A tryptophan on one of the target's helices is the landmark of this site, offering a broad aromatic face among alanines, serines and charged residues. The target is a tetratricopeptide repeat protein from Gammaproteobacteria, possibly a single domain of it, and the binder is a nanobody. All structures and binding effects here come from a prediction model, and none from the bench.

Target sequence: FYRKGIGTDQNDDLAFEWCKKAANKGSESAQYALGNMYLNGVGVKQDISESQLWFKESCDNGFDFACSKVDKK

Starting nanobody: QVQLQESGGGLVQAGGSLRLSCAASGSTSRLFGMGWYRQAPGKLRELVAAIENKGLILYADSVKGRFTISRDNAKNTVYLQMNSLKAEDTAVYYCNALEVDPEGFRFYWGQGTQVTVSS

Folding the sequences together gives this model.
Amino acid sequence: FYRKGIGTDQNDDLAFEWCKKAANKGSESAQYALGNMYLNGVGVKQDISESQLWFKESCDNGFDFACSKVDKK
Amino acid sequence: QVQLQESGGGLVQAGGSLRLSCAASGSTSRLFGMGWYRQAPGKLRELVAAIENKGLILYADSVKGRFTISRDNAKNTVYLQMNSLKAEDTAVYYCNALEVDPEGFRFYWGQGTQVTVSS
């Protein structure tokens, strides 16, 4: 289950901008959000590999919601 | 359900200052951050500043050194202190908030407040 922001694709693009900047600066909650955005193609073209990288980064930074999303083999 | 209420906009001369406020109400327990975007006529909405629950702060390059974002956690309120205002800062300023939970995320927007910088 994924939850879009209010309204339009423009709002998705704005959410992606924020989450990308914050994720690159180490915010674990933004990293989790960014992982969801790549997983579901929200504000960015869907990219499962990128999603997994961000979920792992978020989990490694202590965000427990992300840890259940990391695909480990 | 989160509601955002902006205040503090208005008309100011170039070089002047304004302080914007945004109060969040409703179910605010899962907000991970709040911030400000702006949109000038004919332009796309752009991120101005954001502050996250653990204190991470972001600024657009065009406002660094002039704008300061801060937060009062007890009031679920963020502030944008805008100094050394320029005509290019003229825009509608929107408060926003990002909620995260196990199922995903949600983006909330205020109604906007006009900032007009006269020369």

Numbering is sequential along each chain, with no antibody scheme applied. At the start, the nanobody's Ala50, Asn96, Leu98 and Phe107 surround that tryptophan, the target's Trp18. CDR2 lies along the target's Lys21 to Glu28, the CDR3 backbone hydrogen bonds to its Tyr32, and framework residues cover its Leu14. Each variant carries two nanobody replacements and is compared with the reference, meaning the best design so far.

Changing glutamate 103 to serine and phenylalanine 107 to arginine, both in CDR3, appears strongly detrimental to predicted binding. In the reference, Phe107 rests on the target's Ala15 and Trp18, while Glu103 hardly reaches the target. The variant has no reliable pose to inspect. A long, charged arginine on that nonpolar patch is a plausible cause, though the serine cannot be cleared.

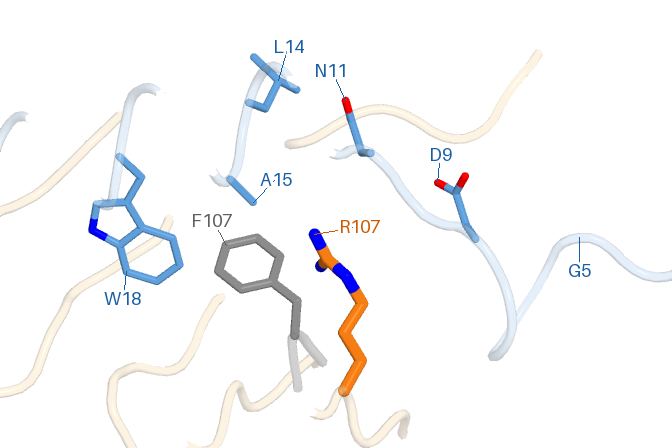
Phenylalanine 107 to arginine near the target's Leu14, Ala15 and Trp18, with the old side chain gray, the new one orange and target residues blue. In every panel, a dashed line is a polar contact in that particular model; some don't hold up in repeat predictions, and the text doesn't count them.

With methionine 34 to leucine in CDR1 and glutamate 103 to tyrosine, predicted recognition of the target is about equal to that of the reference. Leucine only grazes the target's Trp18, as methionine did, and the tyrosine finds no lasting partner. Both side chains seem peripheral, and the starting design remains the reference.

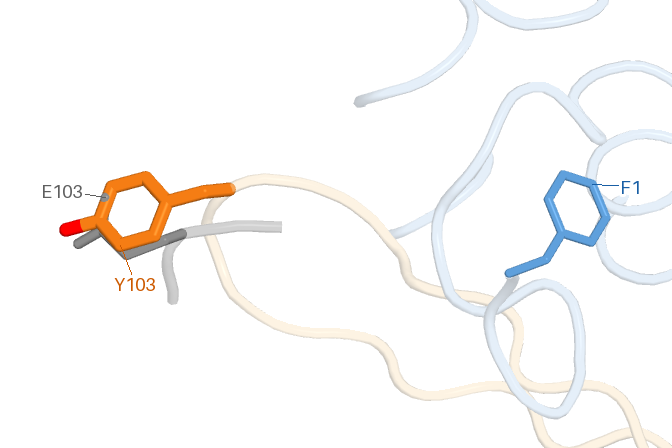
Glutamate 103 to tyrosine, shown with the target's Phe1.

For leucine 56 to valine and leucine 58 to valine, both in CDR2, the prediction is a gain of affinity. Both leucines lay against the target's Ala22 and Lys25. Val56 now meets Ala22 and Ser27, Val58 keeps Lys21 and Ala22, and the nanobody's Leu47 picks up the target's Glu17. Shorter hydrophobic side chains may let this face settle closer to the helix. The pair is carried forward as the new reference.

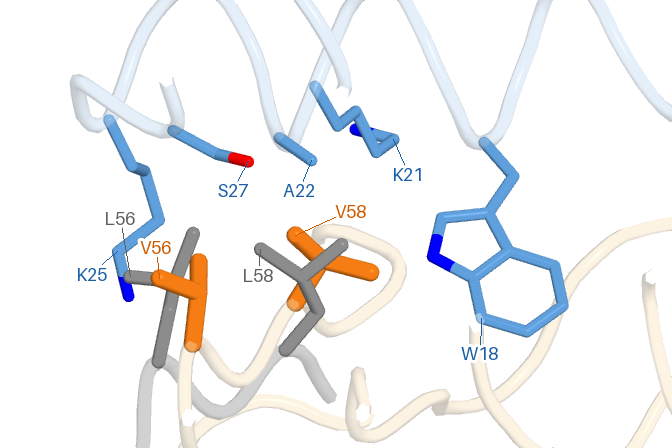
Leucines 56 and 58 to valine, beside the target's Lys21, Ala22, Lys25 and Ser27.

Glycine 33 to leucine in CDR1, with tyrosine 59 to aspartate in CDR2, appears inconsequential for modelled binding. Leucine reaches the target's Trp18 and Ala22, where glycine offered almost nothing, and the aspartate gives up a faint contact with Lys21. However, the pose shifts and the nanobody's Phe32 leaves Trp18, so the new packing may simply replace old packing. Neither replacement is kept.

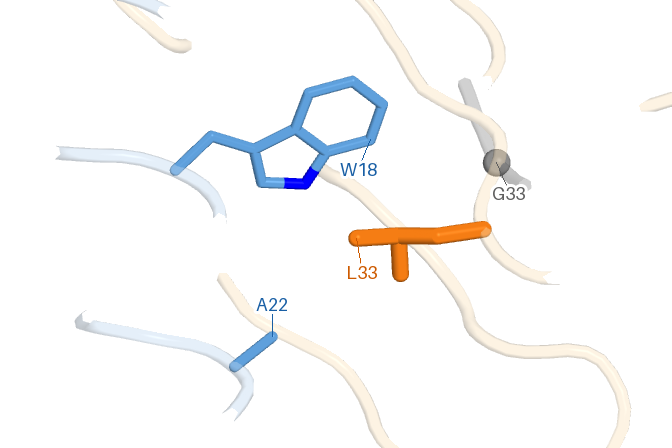
Glycine 33 to leucine, with the target's Trp18 and Ala22.

In the variant with phenylalanine 32 to isoleucine in CDR1 and phenylalanine 107 to asparagine, predicted recognition again matches the reference. Of the target's Trp18, Ser29 and Ala30, isoleucine retains only Ser29. Asparagine largely gives up the ring's packing on Asn11, Leu14 and Ala15. The pose moves and the nanobody's Val100 gains the target's Tyr32, which may compensate. The reference stays, but neither ring seems indispensable here.

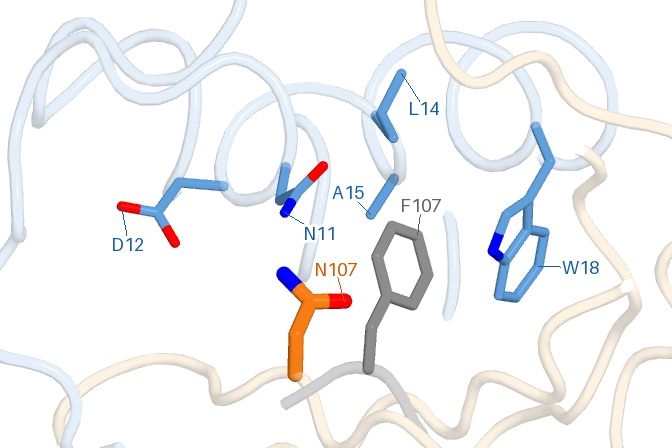
Phenylalanine 107 to asparagine, near the target's Asn11, Asp12, Leu14 and Ala15.

Glutamate 52 to aspartate in CDR2, with phenylalanine 105 to asparagine in CDR3, brings a predicted gain of affinity. Aspartate keeps the hydrogen bond to the target's Ser27 with a shorter reach. Phe105 had spread across Asn11, Asp12, Ala15, Met37 and Val42, whereas asparagine hydrogen bonds to Asn36 and the backbone of Ala33. The pose shifts, bringing the nanobody's Phe32 onto the target's Phe63 and its Arg30 onto Phe65. Specific polar contacts may suit this spot better than a ring, although either replacement could be responsible. This becomes the reference.

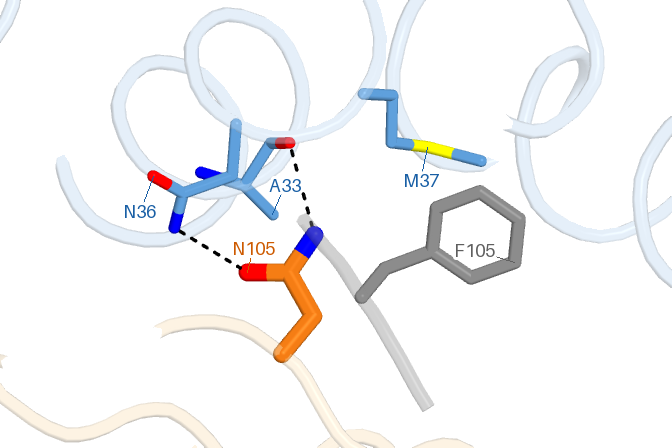
Phenylalanine 105 to asparagine beside the target's Ala33, Asn36 and Met37, with the old binder laid onto the new pose.

Alanine 50 to tyrosine with aspartate 52 to asparagine, both in CDR2, appears very damaging to predicted binding, and no credible pose emerges. Ala50 sits directly against the target's Trp18, where a tyrosine probably has no room. Asparagine may also be a poorer partner for the hydroxyl of the target's Ser27 than a carboxylate is. The two effects cannot be separated.

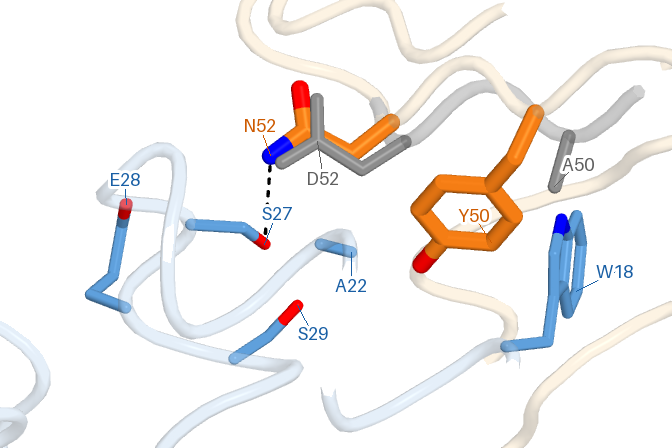
Alanine 50 to tyrosine and aspartate 52 to asparagine, around the target's Trp18 and Ser27.

With aspartate 52 to glutamine and leucine 98 to phenylalanine in CDR3, predicted recognition is far poorer than in the reference, again without a dependable pose. Leu98 fits against the target's Trp18 and Ala33, and a rigid ring could crowd them. Glutamine removes the charge facing the target's Ser27. Both amides tried at position 52 came with added bulk near Trp18, so either explanation remains possible.

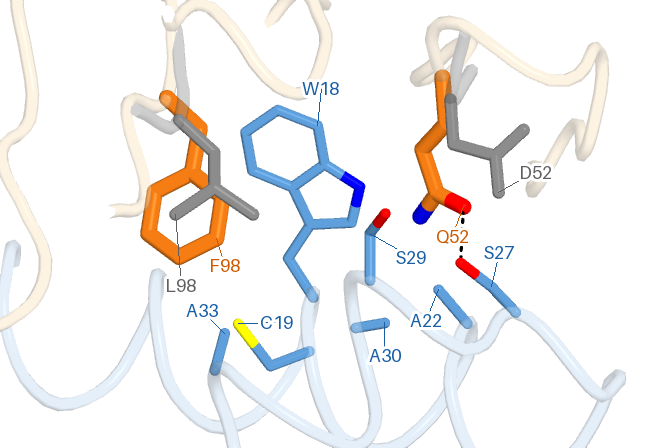
Leucine 98 to phenylalanine and aspartate 52 to glutamine, near the target's Trp18, Ser27 and Ala33.

For asparagine 53 to tyrosine in CDR2 and valine 100 to alanine in CDR3, affinity is predicted to rise. Asn53 only brushed the target's Ser29, but tyrosine packs against Glu28, Ser29 and Phe63 and hydrogen bonds to Glu28. Alanine keeps valine's contacts with the target's Tyr32, Phe63 and Phe65, and its smaller size may allow a closer approach. Consistent with that, the nanobody's Phe32 gains the target's Phe65 and a backbone hydrogen bond to Ser29. Both replacements enter the reference.

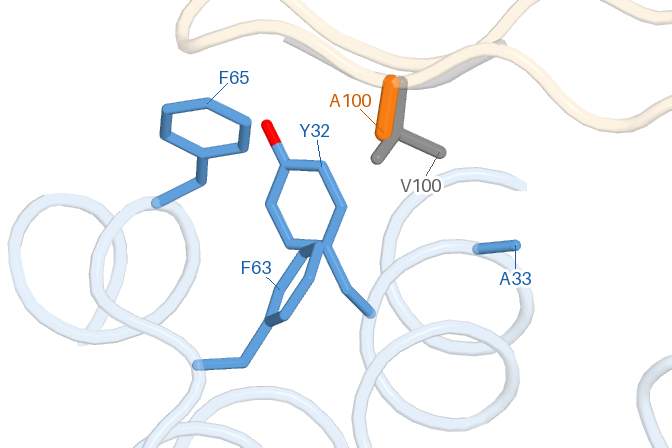
Valine 100 to alanine, among the target's Tyr32, Phe63 and Phe65.

Valine 56 to tyrosine, with arginine 106 to lysine in CDR3, appears to weaken computed binding greatly. Tyrosine keeps the target's Ser27 and adds Gly26, while lysine loses arginine's marginal contacts with Phe1 and Arg3. The nanobody's Phe32 loses its Ser29 hydrogen bond and its Phe65 contact. A large ring against this tight turn may disturb the fit, but the lysine could contribute too.

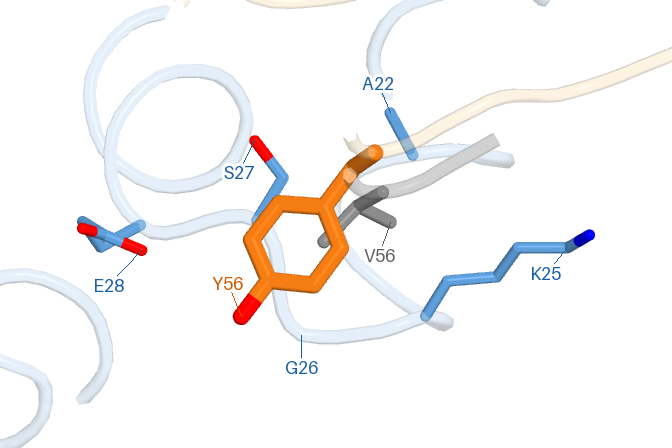
Valine 56 to tyrosine, by the target's Lys25, Gly26 and Ser27.

In the variant with tyrosine 53 to methionine and arginine 106 to aspartate, recognition is expected to fall far below the reference. Aspartate forms a salt bridge with the target's Arg3, but methionine holds none of tyrosine's contacts. The pose shifts, and the nanobody's Ala100 comes off the target's Phe63 and Phe65. A salt bridge at the rim seems unable to make up for those losses.

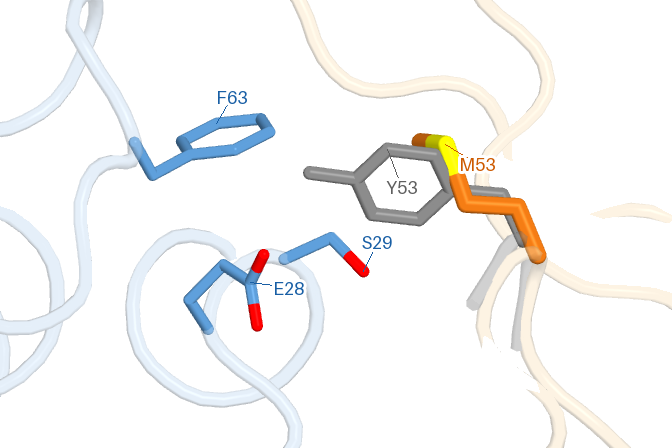
Tyrosine 53 to methionine, with the target's Glu28, Ser29 and Phe63.

Tyrosine 53 to aspartate with isoleucine 57 to valine, also in CDR2, gives a predicted loss of affinity. Position 57 hydrogen bonds to the target's Lys25 through its backbone, and valine preserves that. Aspartate scarcely reaches the target's Ser29 and puts a negative charge in the neighborhood of Glu28. As with methionine, losing the tyrosine's packing and hydrogen bond is the likelier cause.

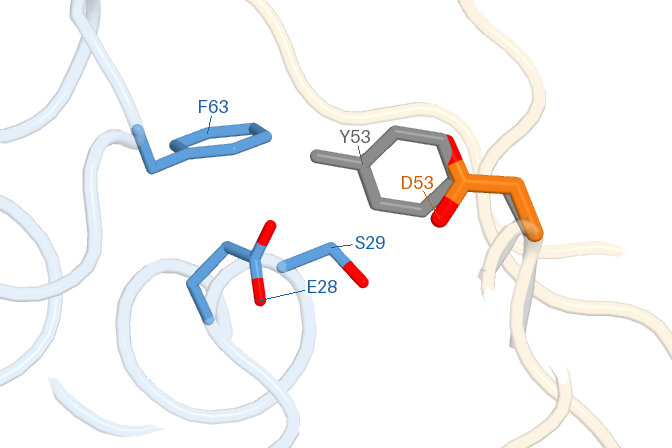
Tyrosine 53 to aspartate, near the target's Glu28, Ser29 and Phe63.

Phenylalanine 32 to tyrosine with valine 58 to threonine appears to make little difference to predicted binding. Tyrosine reproduces the contacts with the target's Ser29, Phe63 and Phe65, and its hydroxyl adds no new bond. Threonine, shaped like valine but more polar, keeps Lys21 and lets go of Ala22. The reference is unchanged.

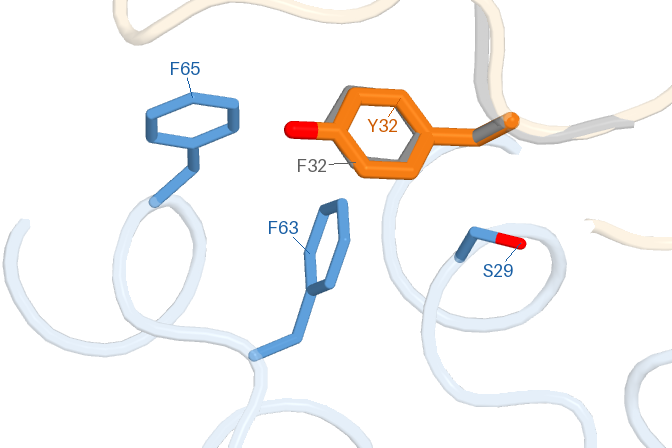
Phenylalanine 32 to tyrosine, against the target's Ser29, Phe63 and Phe65.

With leucine 31 to isoleucine in CDR1 and phenylalanine 32 to tyrosine, modelled recognition is level with the reference. Neither side chain at position 31 engages the target steadily, and tyrosine again does what phenylalanine did. The two rings look interchangeable here, and nothing is carried forward.

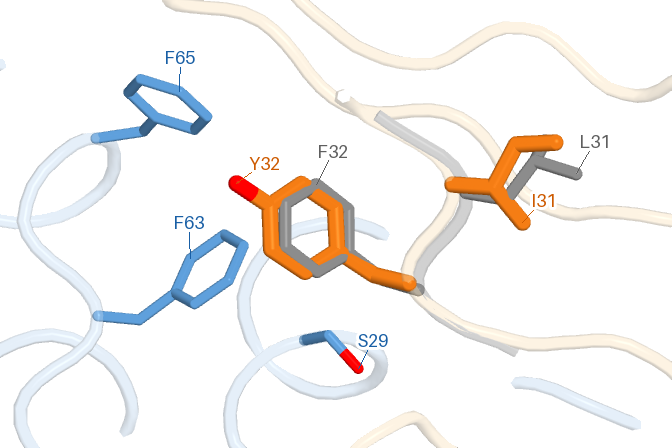
Leucine 31 to isoleucine and phenylalanine 32 to tyrosine, with the target's Ser29, Phe63 and Phe65.

For valine 56 to methionine and alanine 100 to valine, the predicted outcome is lower affinity. Methionine adds the target's Ala22 and Lys25 to its Ser27 contact, and valine meets the same aromatic rings as alanine. Yet the nanobody's Phe32 loses the target's Phe65, and its Glu103 loses a backbone hydrogen bond to Lys69. Both replacements restore bulk where smaller residues accompanied gains, so either may hold the surfaces apart.

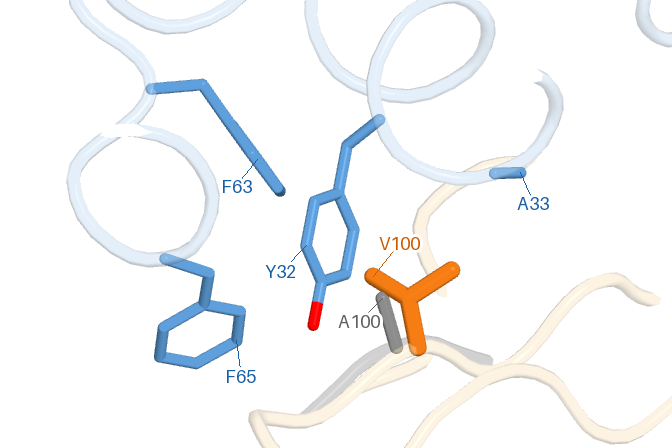
Alanine 100 to valine, beside the target's Tyr32, Phe63 and Phe65.

Arginine 30 to glycine in CDR1, with valine 58 to threonine, appears sharply detrimental to predicted binding. Threonine behaves as it did when tolerated earlier, which points toward the glycine. Arg30 only skimmed the target's Phe65, so its contacts do not explain the size of the drop. Glycine may loosen CDR1, as the nanobody's Phe32 loses its backbone hydrogen bond to the target's Ser29.

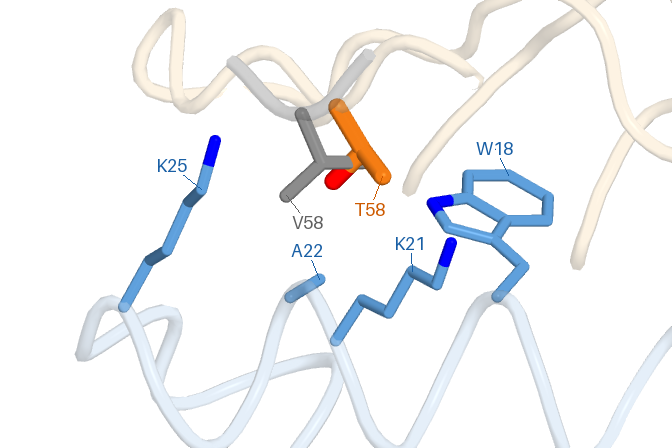
Valine 58 to threonine, near the target's Lys21 and Ala22.

The best design is therefore the reference carrying Asp52, Tyr53, Val56, Val58, Ala100 and Asn105. It is predicted to bind far better than the starting nanobody, with moderate confidence in the modelled interface.

Final nanobody: QVQLQESGGGLVQAGGSLRLSCAASGSTSRLFGMGWYRQAPGKLRELVAAIDYKGVIVYADSVKGRFTISRDNAKNTVYLQMNSLKAEDTAVYYCNALEADPEGNRFYWGQGTQVTVSS

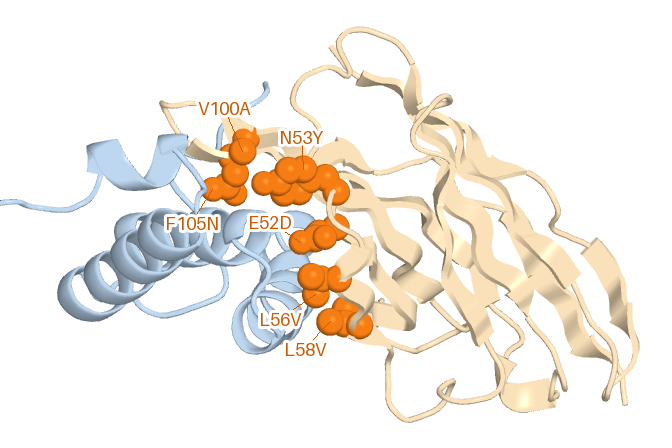
The whole final complex, with the target pale blue, the nanobody pale orange and side chains that differ from the start as orange spheres.

For this target, the predictions favor a close fit around its Trp18, with the nanobody's Leu47, Asn96, Leu98 and a small residue at 50, flanked by Tyr37 and Arg45 on the target's Leu14. They favor compact side chains at binder positions 56 and 58, an acid at 52 facing the target's Ser27, and tyrosine at 53 spanning its Glu28 and Phe63. The target's aromatic patch of Tyr32, Phe63 and Phe65 suits alanine at binder position 100, phenylalanine or tyrosine at 32, and backbone hydrogen bonds from CDR3. Asparagine at 105 provides a partner for the target's Asn36.

Bearing in mind that every replacement came in a pair, the predictions argue against extra bulk at binder positions 50, 56, 98 and 100, amides at 52, giving up Tyr53, arginine at 107 and glycine at 30. Both variants that replaced Arg106 also fared poorly, so leaving it in place is the cautious choice.